Mutations in a nanobody directed at an Agaricales hexaprenyldihydroxybenzoate methyltransferase

A tyrosine on a β-strand, offering both an aromatic face and a hydroxyl group, distinguished this site on hexaprenyldihydroxybenzoate methyltransferase from Agaricales. The site also included a methionine and loops bearing prolines and charged residues. None of the binders was made or assayed, and all structures and binding effects were computed.

Target sequence, possibly a single domain: MRPRSSEQSISANKNYFDSRGITQKHDEQHLHNEMAKRIGKALLNIYSFDDEHTTMLDFACGTGLNSRFLAPYVKSIIGVDISQEMVDRYNKRVENQGISQEEMRAICVPEELLDTSIDQESDNRLKKLLGDVEFDVAICCMSYHHFPSISSATRLLSSLLRPGGYLYVADVESISKADHTGQSITDLEPIFPDGACDAGVVMHQYGFSEVQIKDSFVNAGLAGLDAETGQISRFTYDVATRAFKNGKAVNIFIAGGMKPPL

Starting nanobody (VHH): QWQLVESGGGLVQAGGSLRLSCTASGFDFSYSSLAWYRQTAGNEREWVAFINHLGDILYAKSVKGRFTISRDNAKNTVYLQMNSLKPEDTAVYYCATYPRDPETGKYITYWGQGTPVTVSS

The two are predicted to dock like this:
Amino acid sequence: MRPRSSEQSISANKNYFDSRGITQKHDEQHLHNEMAKRIGKALLNIYSFDDEHTTMLDFACGTGLNSRFLAPYVKSIIGVDISQEMVDRYNKRVENQGISQEEMRAICVPEELLDTSIDQESDNRLKKLLGDVEFDVAICCMSYHHFPSISSATRLLSSLLRPGGYLYVADVESISKADHTGQSITDLEPIFPDGACDAGVVMHQYGFSEVQIKDSFVNAGLAGLDAETGQISRFTYDVATRAFKNGKAVNIFIAGGMKPPL
Amino acid sequence: QWQLVESGGGLVQAGGSLRLSCTASGFDFSYSSLAWYRQTAGNEREWVAFINHLGDILYAKSVKGRFTISRDNAKNTVYLQMNSLKPEDTAVYYCATYPRDPETGKYITYWGQGTPVTVSS
């Protein structure tokens, strides 16, 4: 399975999520609701949210399951997603609950604004679309396996944080295959079905190792020692919950990192 | 107007201790991130310690285990406890905070006037 280009992957993900049928969405919604609740509870245990001050970015927010769970604990949330259908449903749920747009809203962003091949801060078009606001916390849940480059995504998310702010990423942990002796081997179990990978929807069929996630955080300046400044960033990695994916019990990790001062 | 006033600097023998204080006004201290930097003659300021509004702390490698940053939100004050001081810790120490520029929405660095520390051998 070969990863598609970032433009092709982003477009394929958008088309896939916009086109799925209503009945499949209902069954998936029950499973997604439970997952979001467990991830949200894990976040409450590791980050001290403050409903008078915390500004949160929900990146790849979908219909806002994580936003909705965390809404009582934060001052404000901005969700972003490439799917207009998801954003419309997010904002309809916010309206139905009587929550003001100043407290909670989602924005549909063009896929080209997620092009992170450009490293310069002045060229960060997503940040400019968001008013150059820097968030106290950013979350990205169950979405990294859709991204062509997690290094680029993590750098983009880091650019949206204030000094001392946190990024949290939740996704599926890799599983090593066992050999004939029952010992783990270097080959990995596929976590996602071939069909989603062949359609270009899933870019990371085998999930992620802790090392892969830590490397993306370090490369974004959220963990490890920055040789230029001598700063030490705080990185954490925990198992938030377990889930059933493609016939396998898998760990859902939460990785966290703090943006150091300039 | 924002104000940061450092105090507690002075002359101390190697191996000794000093406690620096920085009293702040003009902004919401309890929600602000705070840092200590230091500067030797002819060099750029270097970061020493950082504490965010949640109490999460980072230290520069050169001071980790010897220096402790803390904050007292009731007094609008951030502290740097410096133990096991070495001659290379001699510098002017600056308190810093990171206010949000209302025109750009970006966080910038705001500095105090500094307090000199001399560690003699």

Residues were numbered sequentially along each chain, not by an antibody scheme. Each variant was built on the best design so far, termed the parent, and compared with it.

1. All told, the N52S variant was predicted to bind the target more strongly than the starting design. In CDR2, Asn52 had hydrogen-bonded to the backbone of target Gly164 and rested against Met258. The shorter serine instead contacted target Tyr166 and hydrogen-bonded to it. The pose also shifted: binder Tyr31 left target His53 and Arg162 for Ser48 and Asp50, binder Tyr98 lost target Pro261, and binder Asp28 approached the similarly charged target Asp50. The gain may therefore have reflected the overall repositioning as well as the new bond. N52S was carried forward.

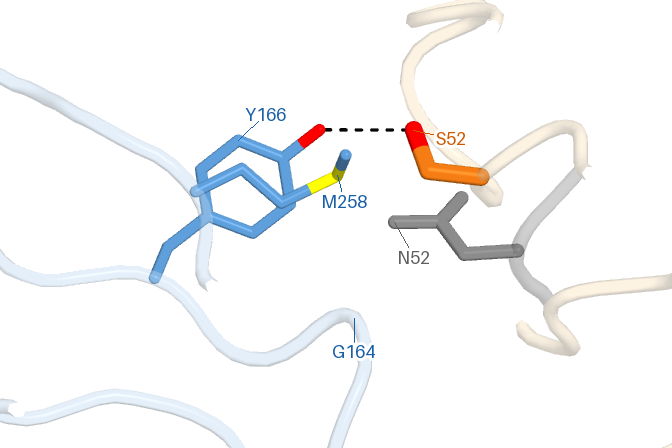
N52S with target Gly164, Tyr166 and Met258, showing the old side chain in gray, the new one in orange and target residues in blue. Dashes in these pictures mark polar contacts in a single prediction; the text goes by what most predictions agree on, which may be fewer bonds.

2. Predicted affinity after H53Y/L54Y stood far below that of the parent. Both original CDR2 residues had lain against target Tyr47, Ser48 and Tyr166, and binder His53 had hydrogen-bonded to the Ser48 backbone. The variant could not be placed reliably on the target. Two tyrosines may have crowded this patch, although neither mutation was examined alone.

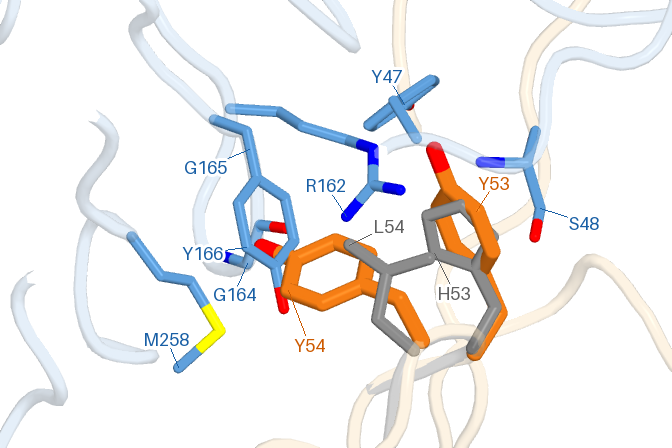
H53Y/L54Y overlaid on the parent's pose, near target Tyr47, Ser48 and Tyr166.

3. With D56G, the binder was expected to bind the target far less avidly. Asp56 in CDR2 had formed a hydrogen bond with target Tyr166 and a salt bridge with Arg234, while also touching Met258. No dependable complex emerged with glycine, which offers none of these side-chain interactions and may also have loosened the loop.

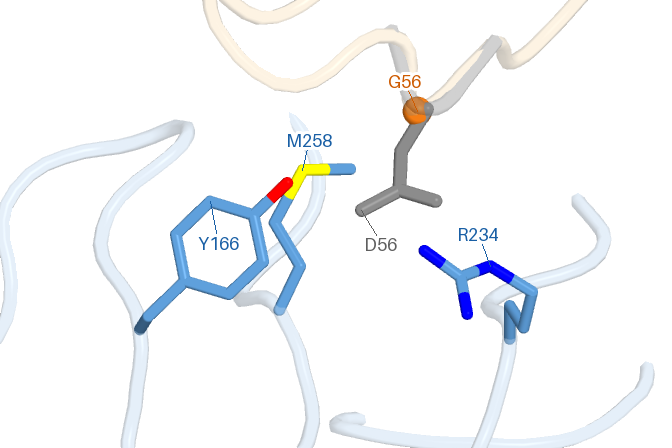
D56G overlaid on the parent's pose, with target Tyr166, Arg234 and Met258.

4. What Y31S did to modelled binding was weaken it greatly. The ring of Tyr31 in CDR1 had rested along the target loop formed by Ser48, Phe49 and Asp50. Serine kept a hydroxyl but was probably too short to cover that stretch, and the variant's binding geometry remained uncertain.

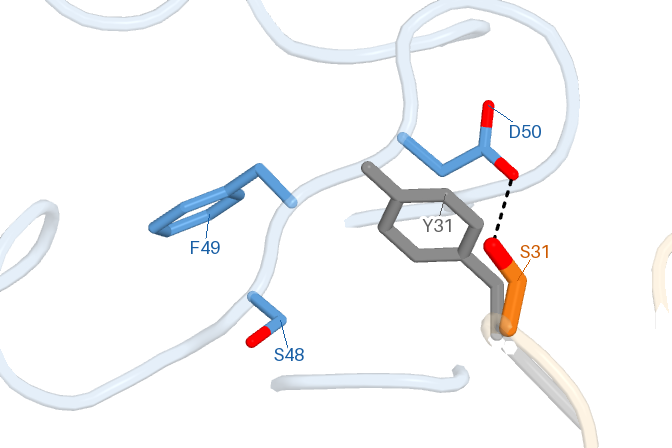
Y31S beside target Ser48, Phe49 and Asp50.

5. Overall, the Y31H/L58V variant was computed to bind the target more strongly. Binder His31 retained contact with target Ser48 and Asp50 and added hydrogen bonds to Ser48 and the Phe49 backbone, suggesting that a compact polar ring suited this loop. In CDR2, Leu58 had touched target Ile232, Met258 and Pro260, whereas the smaller valine met Gln231 and Pro261. The contributions of the two mutations could not be separated, and both were kept.

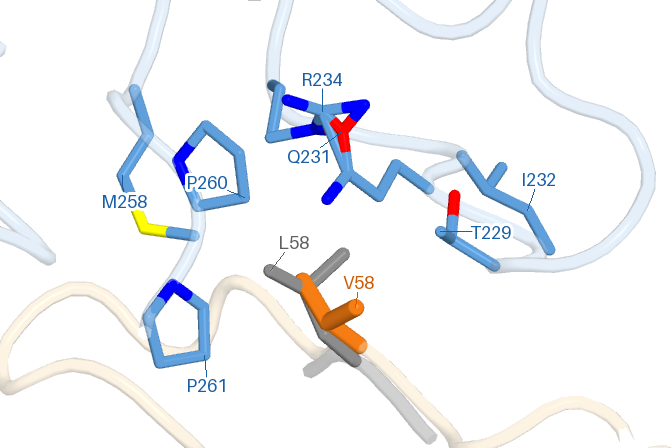
L58V among target Gln231, Ile232, Met258, Pro260 and Pro261.

6. Computed affinity after G105R stood about level with that of the parent. Gly105 in CDR3 had shared a backbone-to-backbone hydrogen bond with target Glu134. Arginine instead touched target Gly131 and bonded to its backbone, while binder Asp56 lost contact with target Met258. The gains and losses apparently cancelled, and the parent was retained.

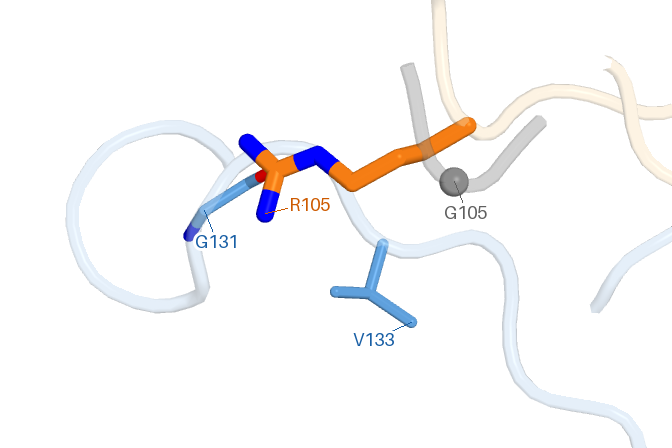
G105R near target Gly131 and Val133.

7. With the reversion S52N, the binder was predicted to hold the target much less avidly. Binder Ser52 had been hydrogen-bonded to target Tyr166, and restoring asparagine left no trustworthy pose. The starting design had accommodated asparagine, so the shifted interface, now carrying Y31H/L58V, may have come to depend on the smaller residue.

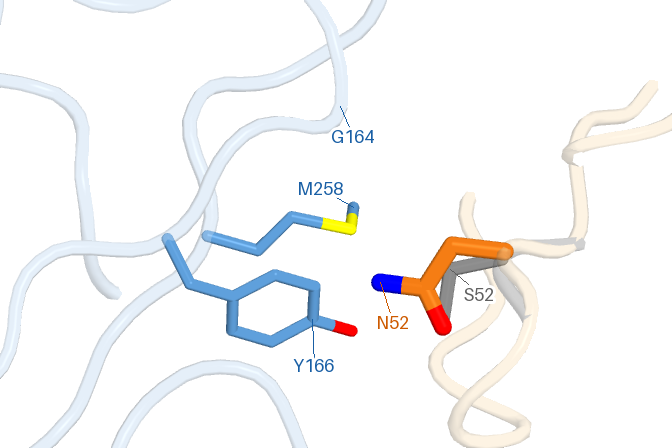
S52N overlaid on the parent's pose, with target Gly164, Tyr166 and Met258.

8. The predicted effect of L54F/R100L was to weaken binding sharply. Binder Leu54 had nestled against target Tyr47, Ser48 and Tyr166. Arg100 in CDR3 had hydrogen-bonded to target Thr55 and the Glu134 backbone and formed a salt bridge with Asp136. The variant's contacts could not be assigned, and added bulk at position 54, lost polar bonding at position 100 or both could have been responsible.

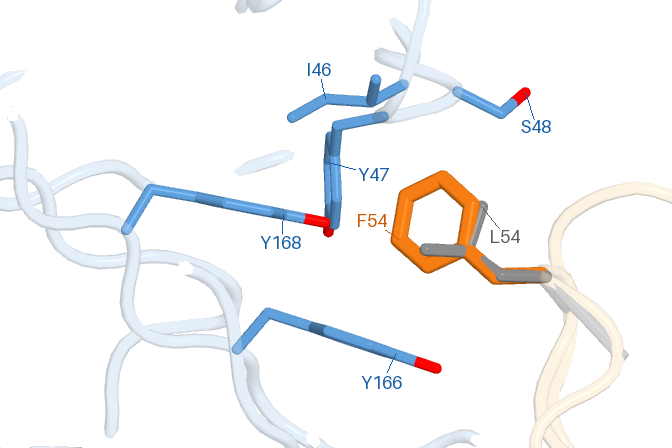
L54F overlaid on the parent's pose, near target Ile46, Tyr47, Ser48, Tyr166 and Tyr168.

9. All told, the R100Y variant bound the target far more weakly in the prediction. No convincing arrangement of the complex was found. Tyrosine can form hydrogen bonds but cannot replace arginine's charge pairing with target Asp136, which suggested that a long, positive side chain mattered beside this acidic loop.

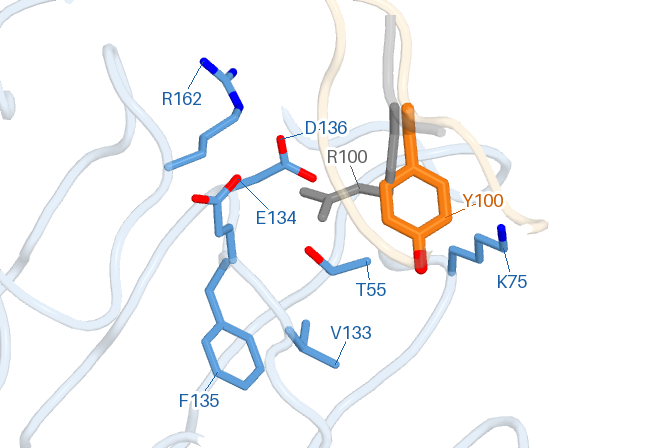
R100Y with target Thr55, Glu134, Phe135 and Asp136.

10. Modelled affinity after F50L stood far above that of the parent. Leucine at this CDR2 position touched the same target residues as phenylalanine had: Gly164, Met258 and Pro261. The new contacts arose elsewhere, as binder Val58 reached target Met258 and Pro260, and framework Lys64 formed a salt bridge with target Asp226. The smaller aliphatic side chain may have let this face of the nanobody settle closer. The variant became the parent.

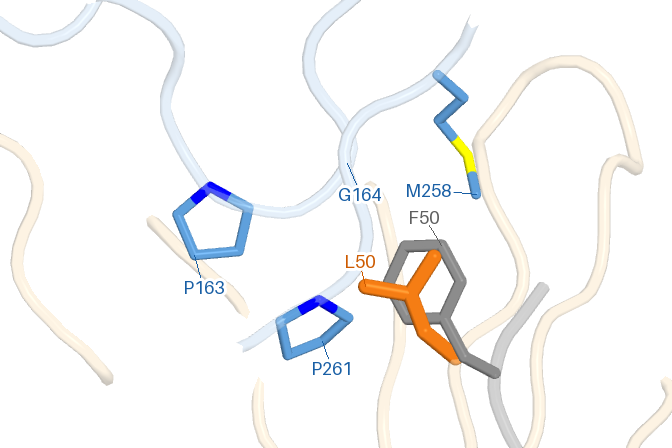
F50L against target Pro163, Gly164, Met258 and Pro261.

11. With L54R, the binder was expected to engage the target far less avidly. Binder Leu54 had supplied a nonpolar surface to target Tyr47 and Tyr166, next to Ser48. Arginine yielded no well-defined complex, perhaps because its length and charge were hard to accommodate against these rings.

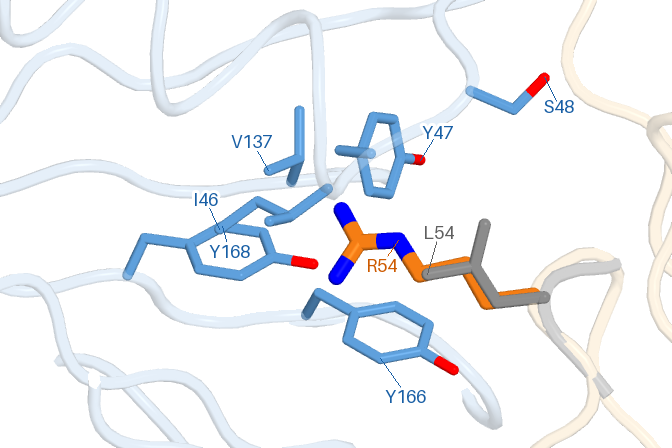
L54R overlaid on the parent's pose, beside target Tyr47, Ser48, Tyr166 and Tyr168.

12. What Y98G did to computed binding was reduce it severely. Tyr98 in CDR3 had leaned on target Pro163, and aromatic rings commonly pair well with proline. With glycine, the pose was unresolved. Loss of that contact, greater loop flexibility or both may have contributed.

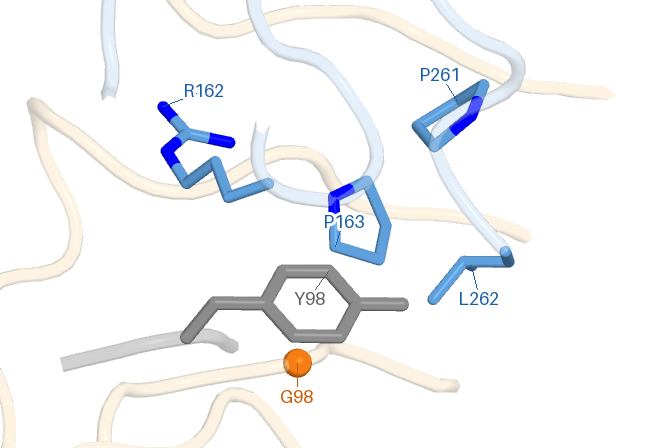
Y98G near target Arg162, Pro163, Pro261 and Leu262.

13. On balance, the S33E variant was predicted to bind the target much more weakly. Ser33 in CDR1 had hydrogen-bonded to target Arg162, and glutamate formed a salt bridge with that residue and touched Gly164. However, binder His31 lost its contact and hydrogen bond with target Ser48, and binder His53 lost its bond to the Ser48 backbone. The longer side chain seemed to gain a charge pair at the cost of displacing its neighbors.

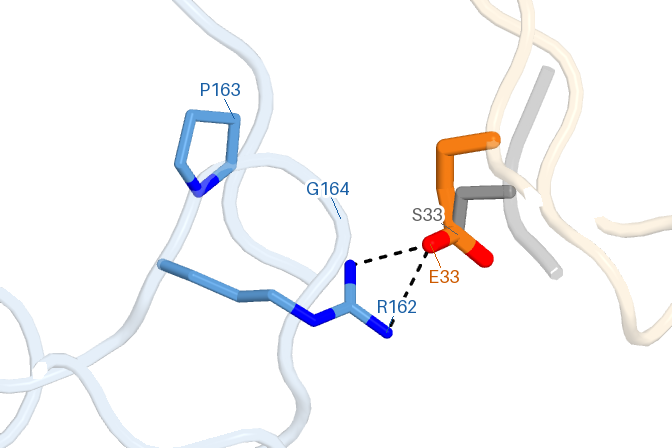
S33E with target Arg162, Pro163 and Gly164.

14. Predicted affinity after L54K fell far below that of the parent. Lysine replaced the leucine that had contacted target Tyr47, Ser48 and Tyr166, and no reliable placement was obtained. Together with L54R, this suggested that the patch tolerated long, positive side chains poorly.

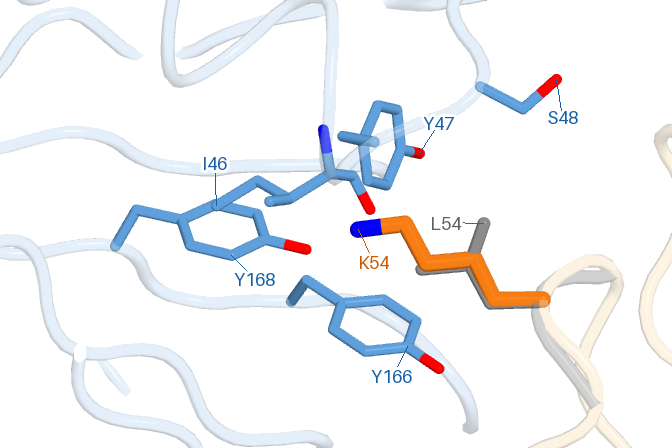
L54K overlaid on the parent's pose, near target Tyr47, Ser48, Tyr166 and Tyr168.

The best design was variant 10, which carried Y31H/F50L/N52S/L58V. Its interface was modelled with confidence, and its predicted binding far exceeded that of the starting nanobody.

Final sequence: QWQLVESGGGLVQAGGSLRLSCTASGFDFSHSSLAWYRQTAGNEREWVALISHLGDIVYAKSVKGRFTISRDNAKNTVYLQMNSLKPEDTAVYYCATYPRDPETGKYITYWGQGTPVTVSS

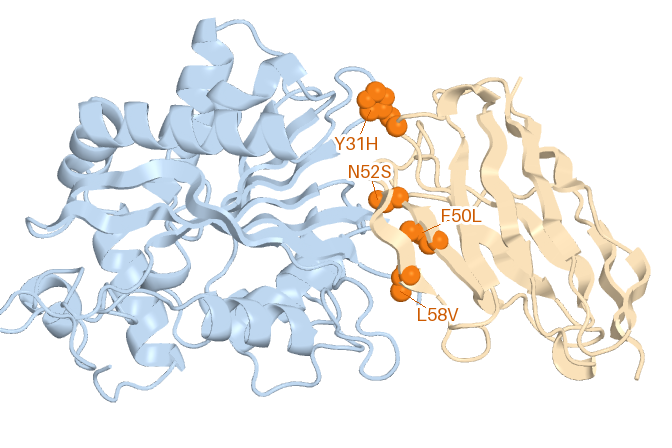
The final complex, with the target in pale blue, the binder in pale orange and the Y31H/F50L/N52S/L58V side chains as orange spheres.

The predictions favored an interface built around target Tyr166, which received hydrogen bonds from the binder's small Ser52 and acidic Asp56 and nonpolar contact from Leu54. Against target Met258 and the nearby prolines, they preferred leucine to phenylalanine at binder position 50, accompanied by Val58, with Lys64 pairing with target Asp226. The target's Ser48 loop appeared to suit polar rings at binder positions 31 and 53, although His31 and Val58 were only introduced together. Elsewhere, the favored binder residues were a small, polar Ser33 at target Arg162, an aromatic Tyr98 at target Pro163 and a positive Arg100 at target Asp136.

The computed outcomes argued against serine at binder position 31, glutamate at 33, a return to asparagine at 52, positive charge at 54, glycine at 56 or 98, and loss of the arginine at 100. Aromatic residues at position 54 were also suspect, but appeared only alongside other mutations.